The starting design is a 119-residue nanobody modelled against a Trm112 family protein from unclassified Gammaproteobacteria, possibly just one domain of that protein.

Target sequence: MSIENSFLEYICCPITKQPLDFVSKELLSKINHSINKSKISRKDGRSIDYSLTNALITKDKTIIYPVYDDFPILIEDYAILMEQIK

Starting nanobody: QVQLAETGGGLVQPGGARTLSCAASESMSSRIIVGWYRQAPGKPRELVAEIIGGNVTNYGDSLKGRFTISRDNAANTVNLQMNNLAPEDTALYYCNAFRMRGYPYSEYWGQGTQVTVSS

The two are predicted to dock like this:
């Protein structure tokens, strides 16, 4: 089941309360390349060793949340800070 | 309220194997994050393994290869296969899950099942 644009109006970043949008195809590829090539950590400190199929990003583009099987993982511990992505 | 129940603990000899199972009072569908954690006496609780959605997995440091997490949708369980067990694996093992229906999400913990590795 796909996330509809109207659903984005009902969710926010659990840390900053900012609105969220889907990452672009280009940004998703960049995130996954960084995961594959370097140590990328979740906010809880755990490294990620899996590729993301989709993601949401805060309006200020600083925080990413994974989306799996069309479900956004809007949990603070699973947040990924954009500063890690090259 | 979702209830989580761990089974499969007990005494095992070094080098042995164990499978732990986590069952829930409602479906353990692919829309739920399920994790296995462990806590030895006097130590902080640590991640052993987690499964996200259908088959995305993540493991605690140095546990990948010995430990395998999987979903069994027919049995409605999430299982932890543990191989080549050593005394340092002795701990209370907890199932943890997030129910991702609605927002904000809810977190659940089981009571834990003891695994004891001794000669």

Residues are numbered sequentially along each chain, not by an antibody scheme. All structures here are computed, and the effect of each change is judged from the predicted interface rather than measured.

The nanobody sits mostly against target loops. Its CDR1 and CDR3 cover a hydrophobic stretch from target F71 to I75, while CDR2 meets target Y50 and Y68. Binder E50 forms a salt bridge with target R42 and a hydrogen bond with Y78, which lies in a helix. From the framework, L47 rests against target R46 and K64 pairs with target D49. This design is the current lead as we begin.

## Candidate 1: S30N+F98A

Binder S30, in CDR1, has no lasting contact with the target, while F98, in CDR3, rests against target I75. The candidate is a poorer predicted binder, and it cannot be placed reliably on the target. Alanine may be too short to cover I75, although S30N could also contribute.

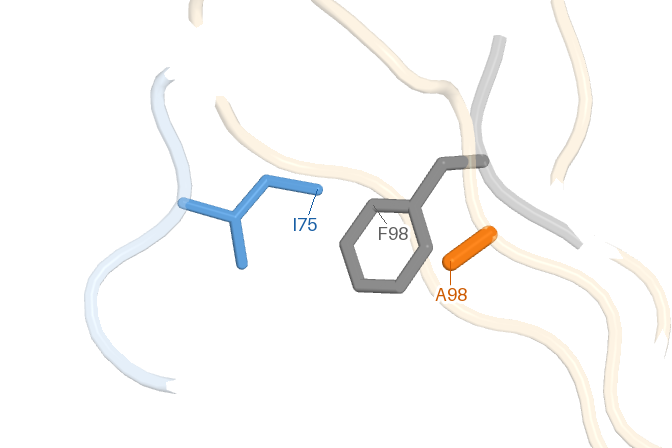
F98A beside target I75, with the old side chain in gray, the new one in orange and the target in blue. Each close-up shows one of several predicted models, with close polar atoms joined by dashes; the description keeps to bonds found in a majority of the models.

## Candidate 2: I52E+G54E

In CDR2, I52 lies against target Y68, and the backbone of G54 hydrogen bonds to target D69. The modelled interface deteriorates sharply, leaving no dependable pose. One glutamate would put charge against an aromatic surface and the other would approach an aspartate, so either could be costly.

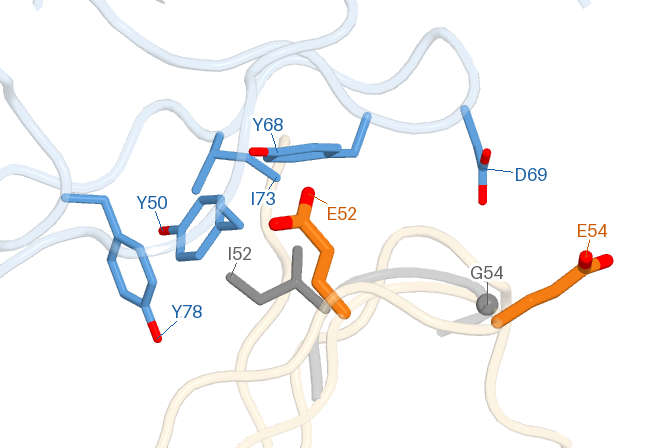
I52E+G54E laid onto the earlier pose, near target Y50, Y68 and D69.

## Candidate 3: Y103E+Y105S

Both of these CDR3 tyrosines contact the target. Y103 touches target L74 and hydrogen bonds to the C12 backbone, while Y105 covers target I73, L74 and I75 and hydrogen bonds to the P72 backbone. Replacing them is predicted to destabilize the complex, and the pose becomes uncertain. Smaller polar side chains probably leave this hydrophobic patch poorly covered.

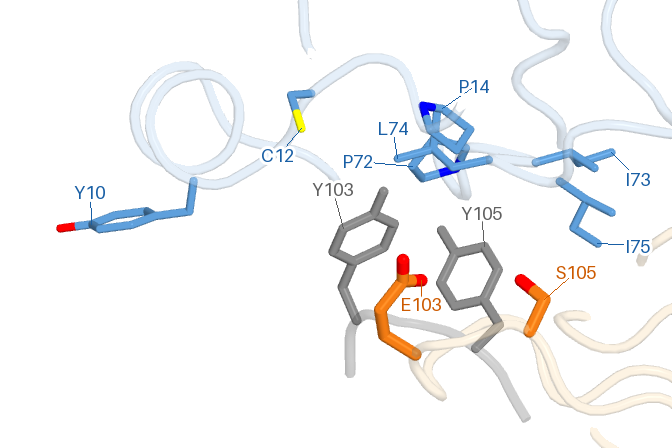
Y103E+Y105S near target C12 and the stretch from P72 to I75.

## Candidate 4: Y103F+P104H

Binder Y103, which contacts target C12 and L74, loses its hydroxyl here. Its neighbor P104 has no consistent partner on the target. The modelled interface improves, and this candidate becomes the current lead.

F103 now nestles against target F7, Y10 and I11, while H104 makes no steady contact. Elsewhere, binder F98 reaches target Y78, and N55 and the G54 backbone hydrogen bond to target Y68. A wholly nonpolar ring plausibly suits its new surroundings, but removing the proline may also help the loop shift.

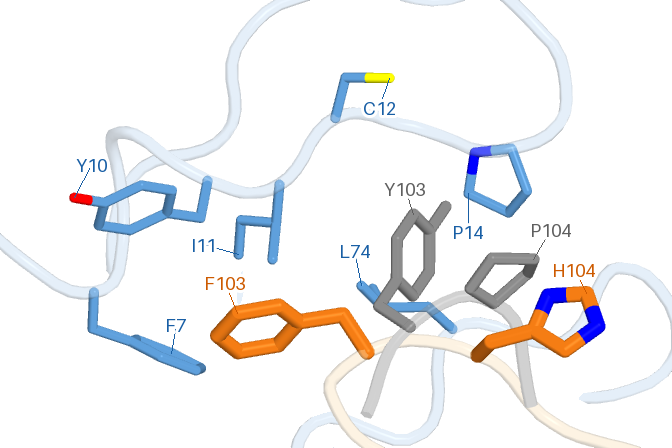
Y103F+P104H with target F7, Y10, I11, C12 and L74.

## Candidate 5: I52A+G53Y

In the current lead, binder I52 contacts target Y50 and Y68, and G53 just grazes Y68. The result is a much poorer predicted binder with no trustworthy placement. Alanine may leave a gap beside the target tyrosines, and a bulky ring at 53 may crowd the CDR2 turn.

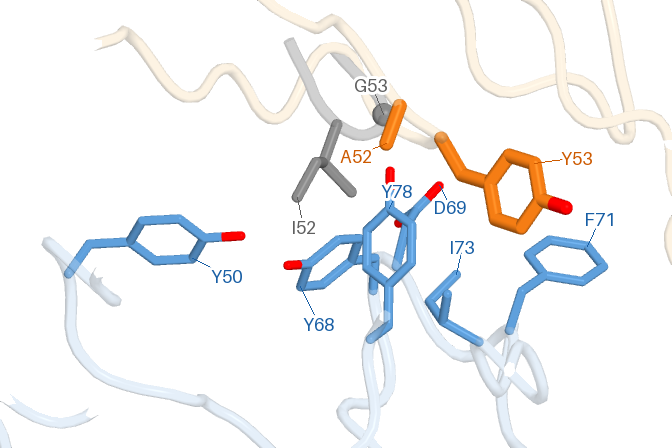
I52A+G53Y near target Y50, Y68 and D69.

## Candidate 6: F98M+M100I

Binder F98 lies against target I75 and Y78, and M100 against target F71. These changes are predicted to destabilize the complex. I100 keeps F71 and adds I73, but M98 only skims I75, and the G54 backbone loses its bond to target Y68. Weaker coverage from position 98 may outweigh the gain at 100.

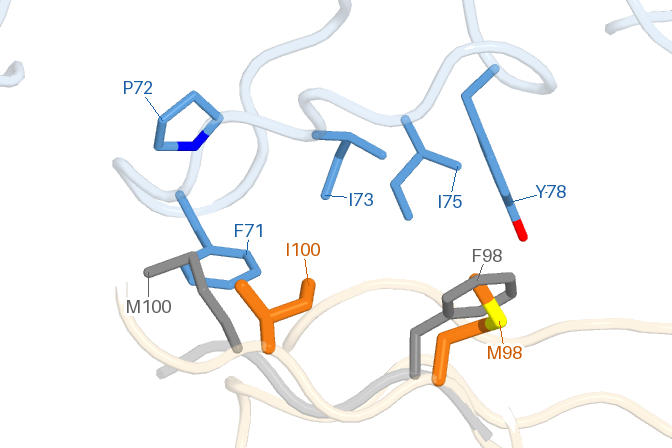
F98M+M100I with target F71, I73, I75 and Y78.

## Candidate 7: N58Y+F103L

Binder N58, in CDR2, hydrogen bonds to the backbone of target S47 and touches Y50. F103 sits against target F7, Y10 and I11. With both replaced, the modelled interface deteriorates. Y58 leans on target R46 without the backbone bond, L103 retains only Y10, and several CDR2 contacts rearrange. Either the lost bond or the smaller hydrophobic surface could be responsible.

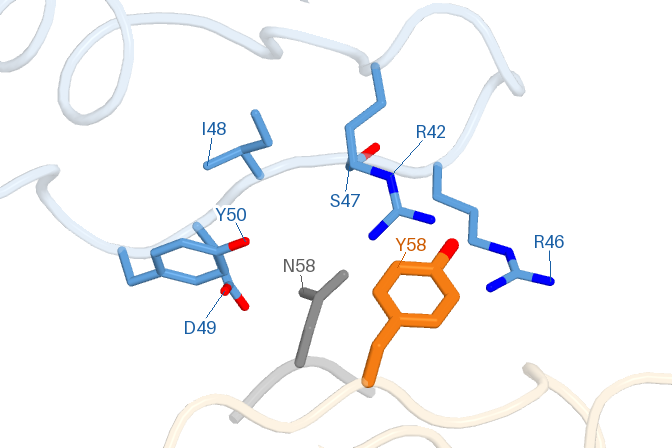
N58Y beside target R46, S47 and Y50.

## Candidate 8: G53I+F98I

Isoleucines replace binder G53, which brushes target Y68, and F98, which contacts target I75 and Y78. Predicted binding is essentially unchanged, so the current lead stays. I53 reaches target Y68 and D69, I98 keeps Y78, and binder M100 extends to target I73 and I75. These gains may offset losses elsewhere, including CDR2's hydrogen bonds to Y68.

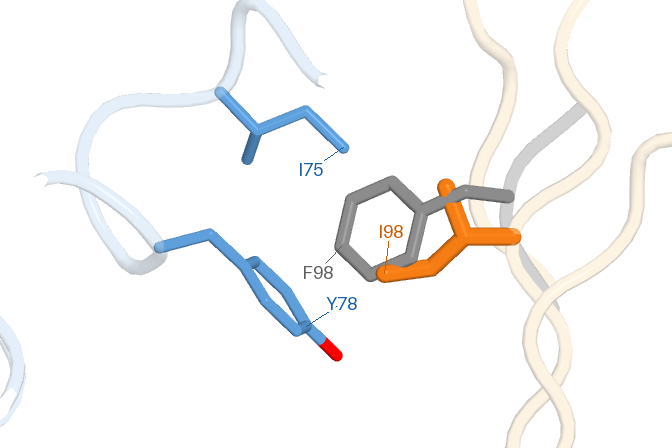
F98I beside target I75 and Y78.

## Candidate 9: G53A+F98R

The same binder positions change again: G53, at the edge of target Y68, and F98, against target I75 and Y78. This candidate is a better predicted binder, and both changes are carried forward.

A53 rests against Y68, although CDR2's hydrogen bonds to that tyrosine disappear. R98 still contacts I75 and adds a salt bridge to target D77. Arginine seems suited to this boundary, since its hydrocarbon stem can cover a nonpolar residue while its tip reaches an acid. Its contribution cannot be separated from that of A53.

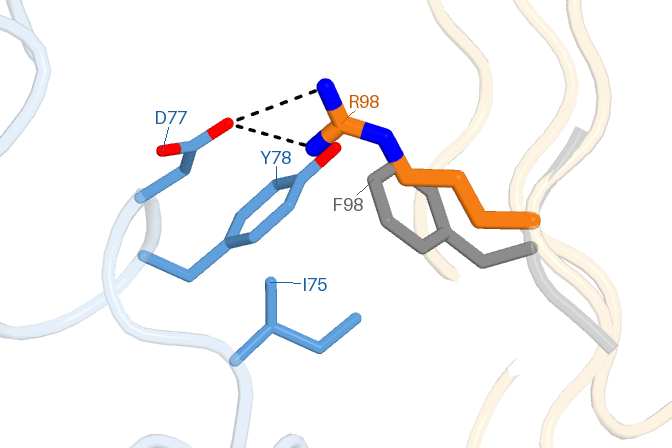
F98R with target I75, D77 and Y78.

## Candidate 10: N58Q+Y105T

Binder N58 now hydrogen bonds to the backbone at target S47 and D49 and touches Y50, while Y105 contacts target I75. The modelled interface deteriorates markedly. Q58 keeps S47 and Y50 but loses the D49 bond, and T105 still touches I75. Glutamine's extra length and threonine's smaller surface may matter, but the contacts alone do not explain so large a drop.

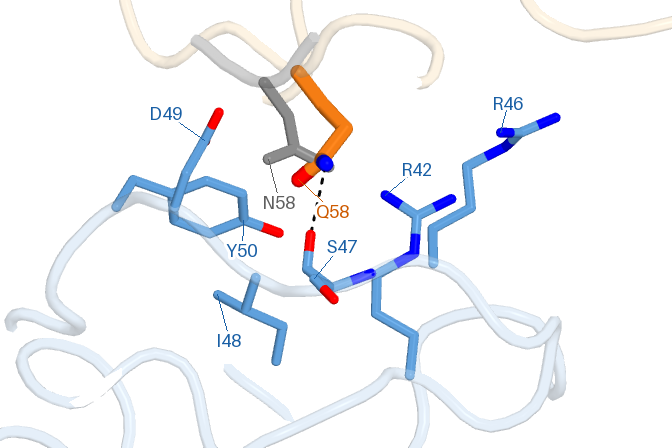
N58Q beside target S47, D49 and Y50.

## Candidate 11: N58V+R98Y

Binder N58 bonds to the target backbone at S47 and D49, and R98 contacts target I75 and pairs with D77. The candidate is a poorer predicted binder. V58 touches only target R46, and Y98 keeps I75 without the salt bridge. Valine has no hydrogen bonding side chain and tyrosine has no positive charge, so lost polar interactions are the likely cause.

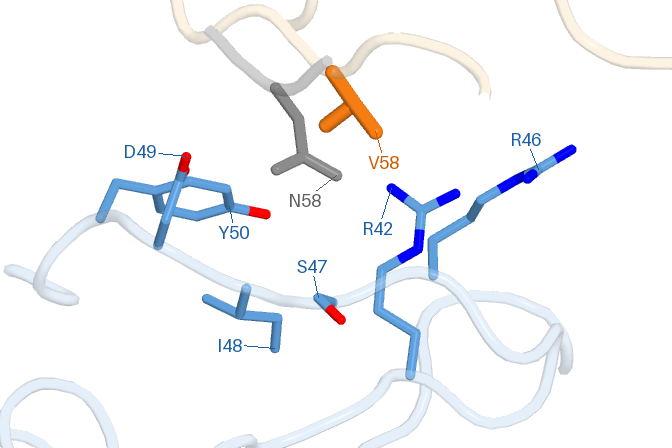
N58V near target R46, S47, D49 and Y50.

## Candidate 12: R31K+I52A

R31, in CDR1, lies against target F71, and binder I52 fits among target Y50, Y68 and Y78. The pair of changes is predicted to destabilize the complex greatly. K31 still reaches F71, but A52 hardly meets Y68 and Y78, and binder N58 loses touch with Y50. As in candidate 5, a gap at 52 is a plausible cause, though neither candidate tests I52A alone.

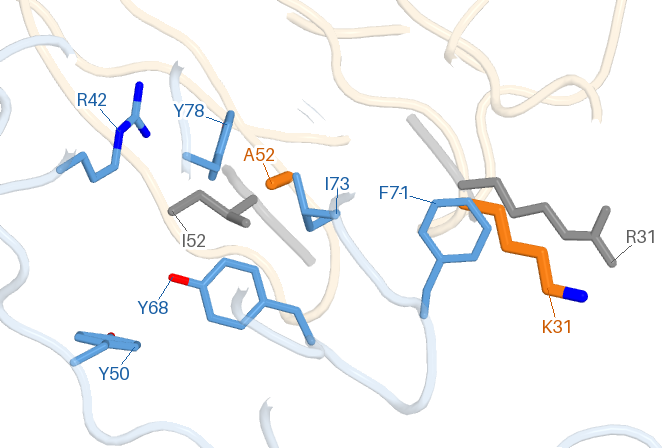
R31K+I52A with target Y50, Y68, F71 and Y78.

## Candidate 13: I52M+T57I

Binder I52 contacts target Y50, Y68 and Y78, while T57 sits at the fringe of target D49 and Y50. The modelled interface deteriorates. I57 remains peripheral, and M52 trades Y68 for target I73. Binder A53 also loses Y68, and N58 loses its bond to target S47. This suggests that shape matters at 52 as well as hydrophobicity.

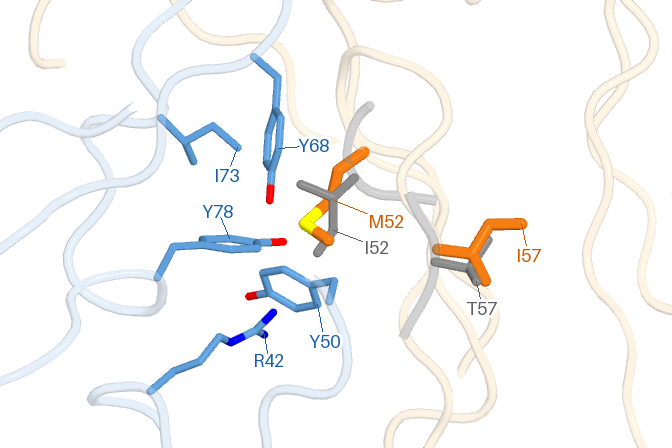
I52M+T57I near target Y50, Y68, I73 and Y78.

## Candidate 14: M100A+G102N

In CDR3, M100 currently touches target I73, and G102 has no regular target contact. The changes are predicted to stabilize the complex, making this the current lead.

A100 sits against target F71, and N102 finds no steady partner. The added contacts come from their neighbors: binder F103 reaches target F71 and P72, and Y105 regains I73. A smaller residue at 100 may let these rings settle closer, or N102 may favor a helpful loop shape.

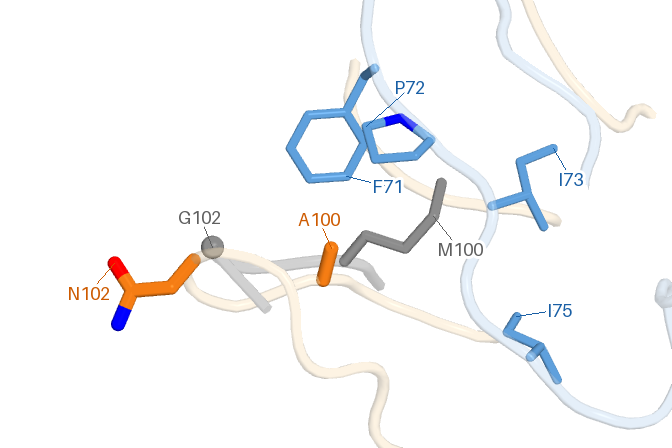
M100A+G102N with target F71, P72, I73 and I75.

## Candidate 15: R31K+Y105K

Binder R31 rests against target F71, and Y105 now spans target F71, I73 and I75. Introducing the lysines gives a far poorer predicted binder. K31 keeps F71, but K105 has no stable contact, and binder F103 loses target F7, I11 and F71. The ring at 105 probably both covers the hydrophobic patch and supports CDR3, although R31K may share the cost.

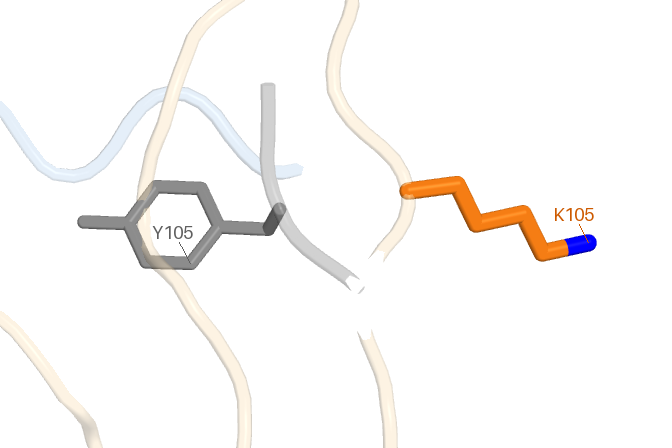
Y105K with the old binder laid onto the new pose, where no target residue is close enough to be drawn.

## Candidate 16: N102D+Y105L

Binder N102 has no persistent target contact, whereas Y105 covers target F71, I73 and I75. The modelled interface deteriorates severely. D102 stays unengaged, L105 holds only I75, and binder F103 loses target F7. Leucine may be too small to substitute for the ring, and the added negative charge may be unwelcome near an acidic target.

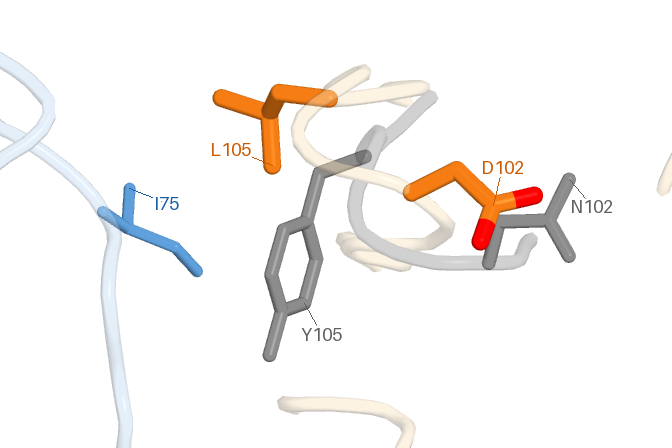
N102D+Y105L near target I75, with the old binder laid onto the new pose.

## Candidate 17: I33S+N102D

I33, in CDR1, lies against target I73 and Y78, while binder N102 has no steady partner. These changes are predicted to destabilize the complex substantially. S33 hydrogen bonds to Y78 but gives up the nonpolar contacts, and binder Y105 loses I73. The new bond probably cannot repay that loss. N102D also appears in the previous candidate, however, so it remains a suspect.

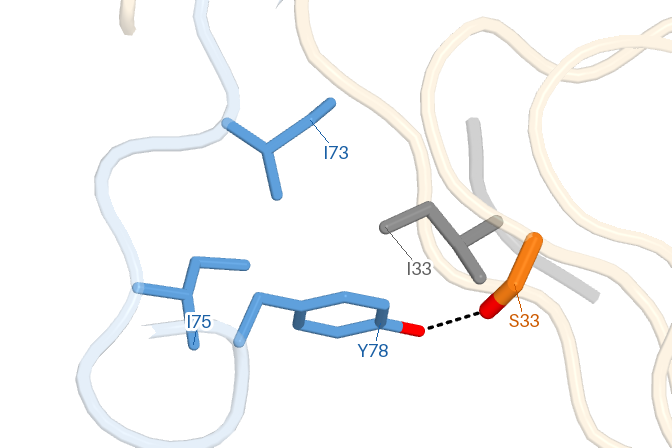
I33S beside target I73, I75 and Y78.

## Candidate 18: I33V+V56E

Binder I33 contacts target I73 and Y78, and V56, in CDR2, lies against target Y50 and Y68. The candidate is a much poorer predicted binder, and no convincing pose emerges. Valine removes just one carbon, so placing a glutamate against the tyrosines seems the likelier cause, though the two are not tested apart.

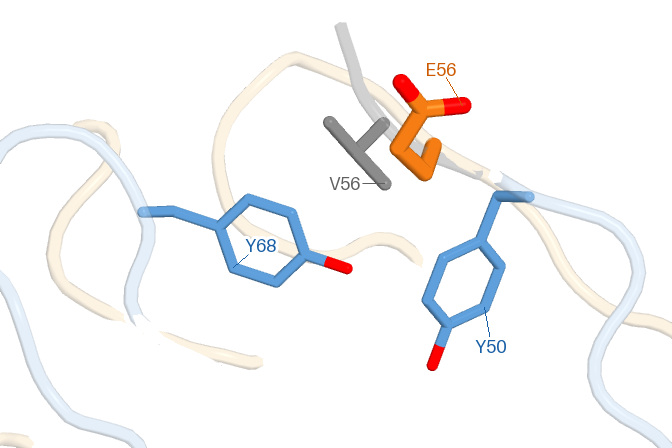
V56E near target Y50 and Y68.

## The final design

Candidate 14 is the best design overall, carrying G53A+F98R+M100A+G102N+Y103F+P104H. It is a far better predicted binder than the start, and its interface is modelled with confidence.

Final nanobody: QVQLAETGGGLVQPGGARTLSCAASESMSSRIIVGWYRQAPGKPRELVAEIIAGNVTNYGDSLKGRFTISRDNAANTVNLQMNNLAPEDTALYYCNARRARNFHYSEYWGQGTQVTVSS

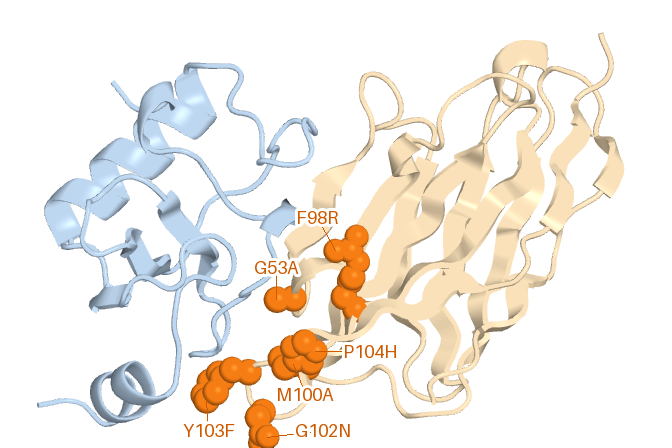
The final complex, with the target in pale blue, the binder in pale orange and side chains that differ from the start as orange spheres.

## What this target wants

The predictions favor broad nonpolar coverage, edged with well-placed polar groups. In CDR3, they favor aromatic rings: F103 against target F7, I11, F71 and P72, and Y105 across target F71, I73 and I75, with a small A100 alongside. Branched hydrophobic side chains suit the neighboring surface, with binder I33 against target I73 and Y78, and I52 and V56 among the target tyrosines. Binder A53 adds contact with target Y68, and R31 with F71.

The favored polar groups have specific partners. Binder R98 reaches target D77, and N58 bonds to the target backbone at S47 and D49. The salt bridges from binder E50 to target R42 and from K64 to target D49 are present in the start and the final design, but neither position is varied.

The predictions argue against shrinking 33 or 52, losing the rings at 103 or 105, replacing N58, or adding acids near the target's aromatic and acidic residues. Because every candidate makes two changes, these preferences are inferences, and they are firmest where several candidates agree.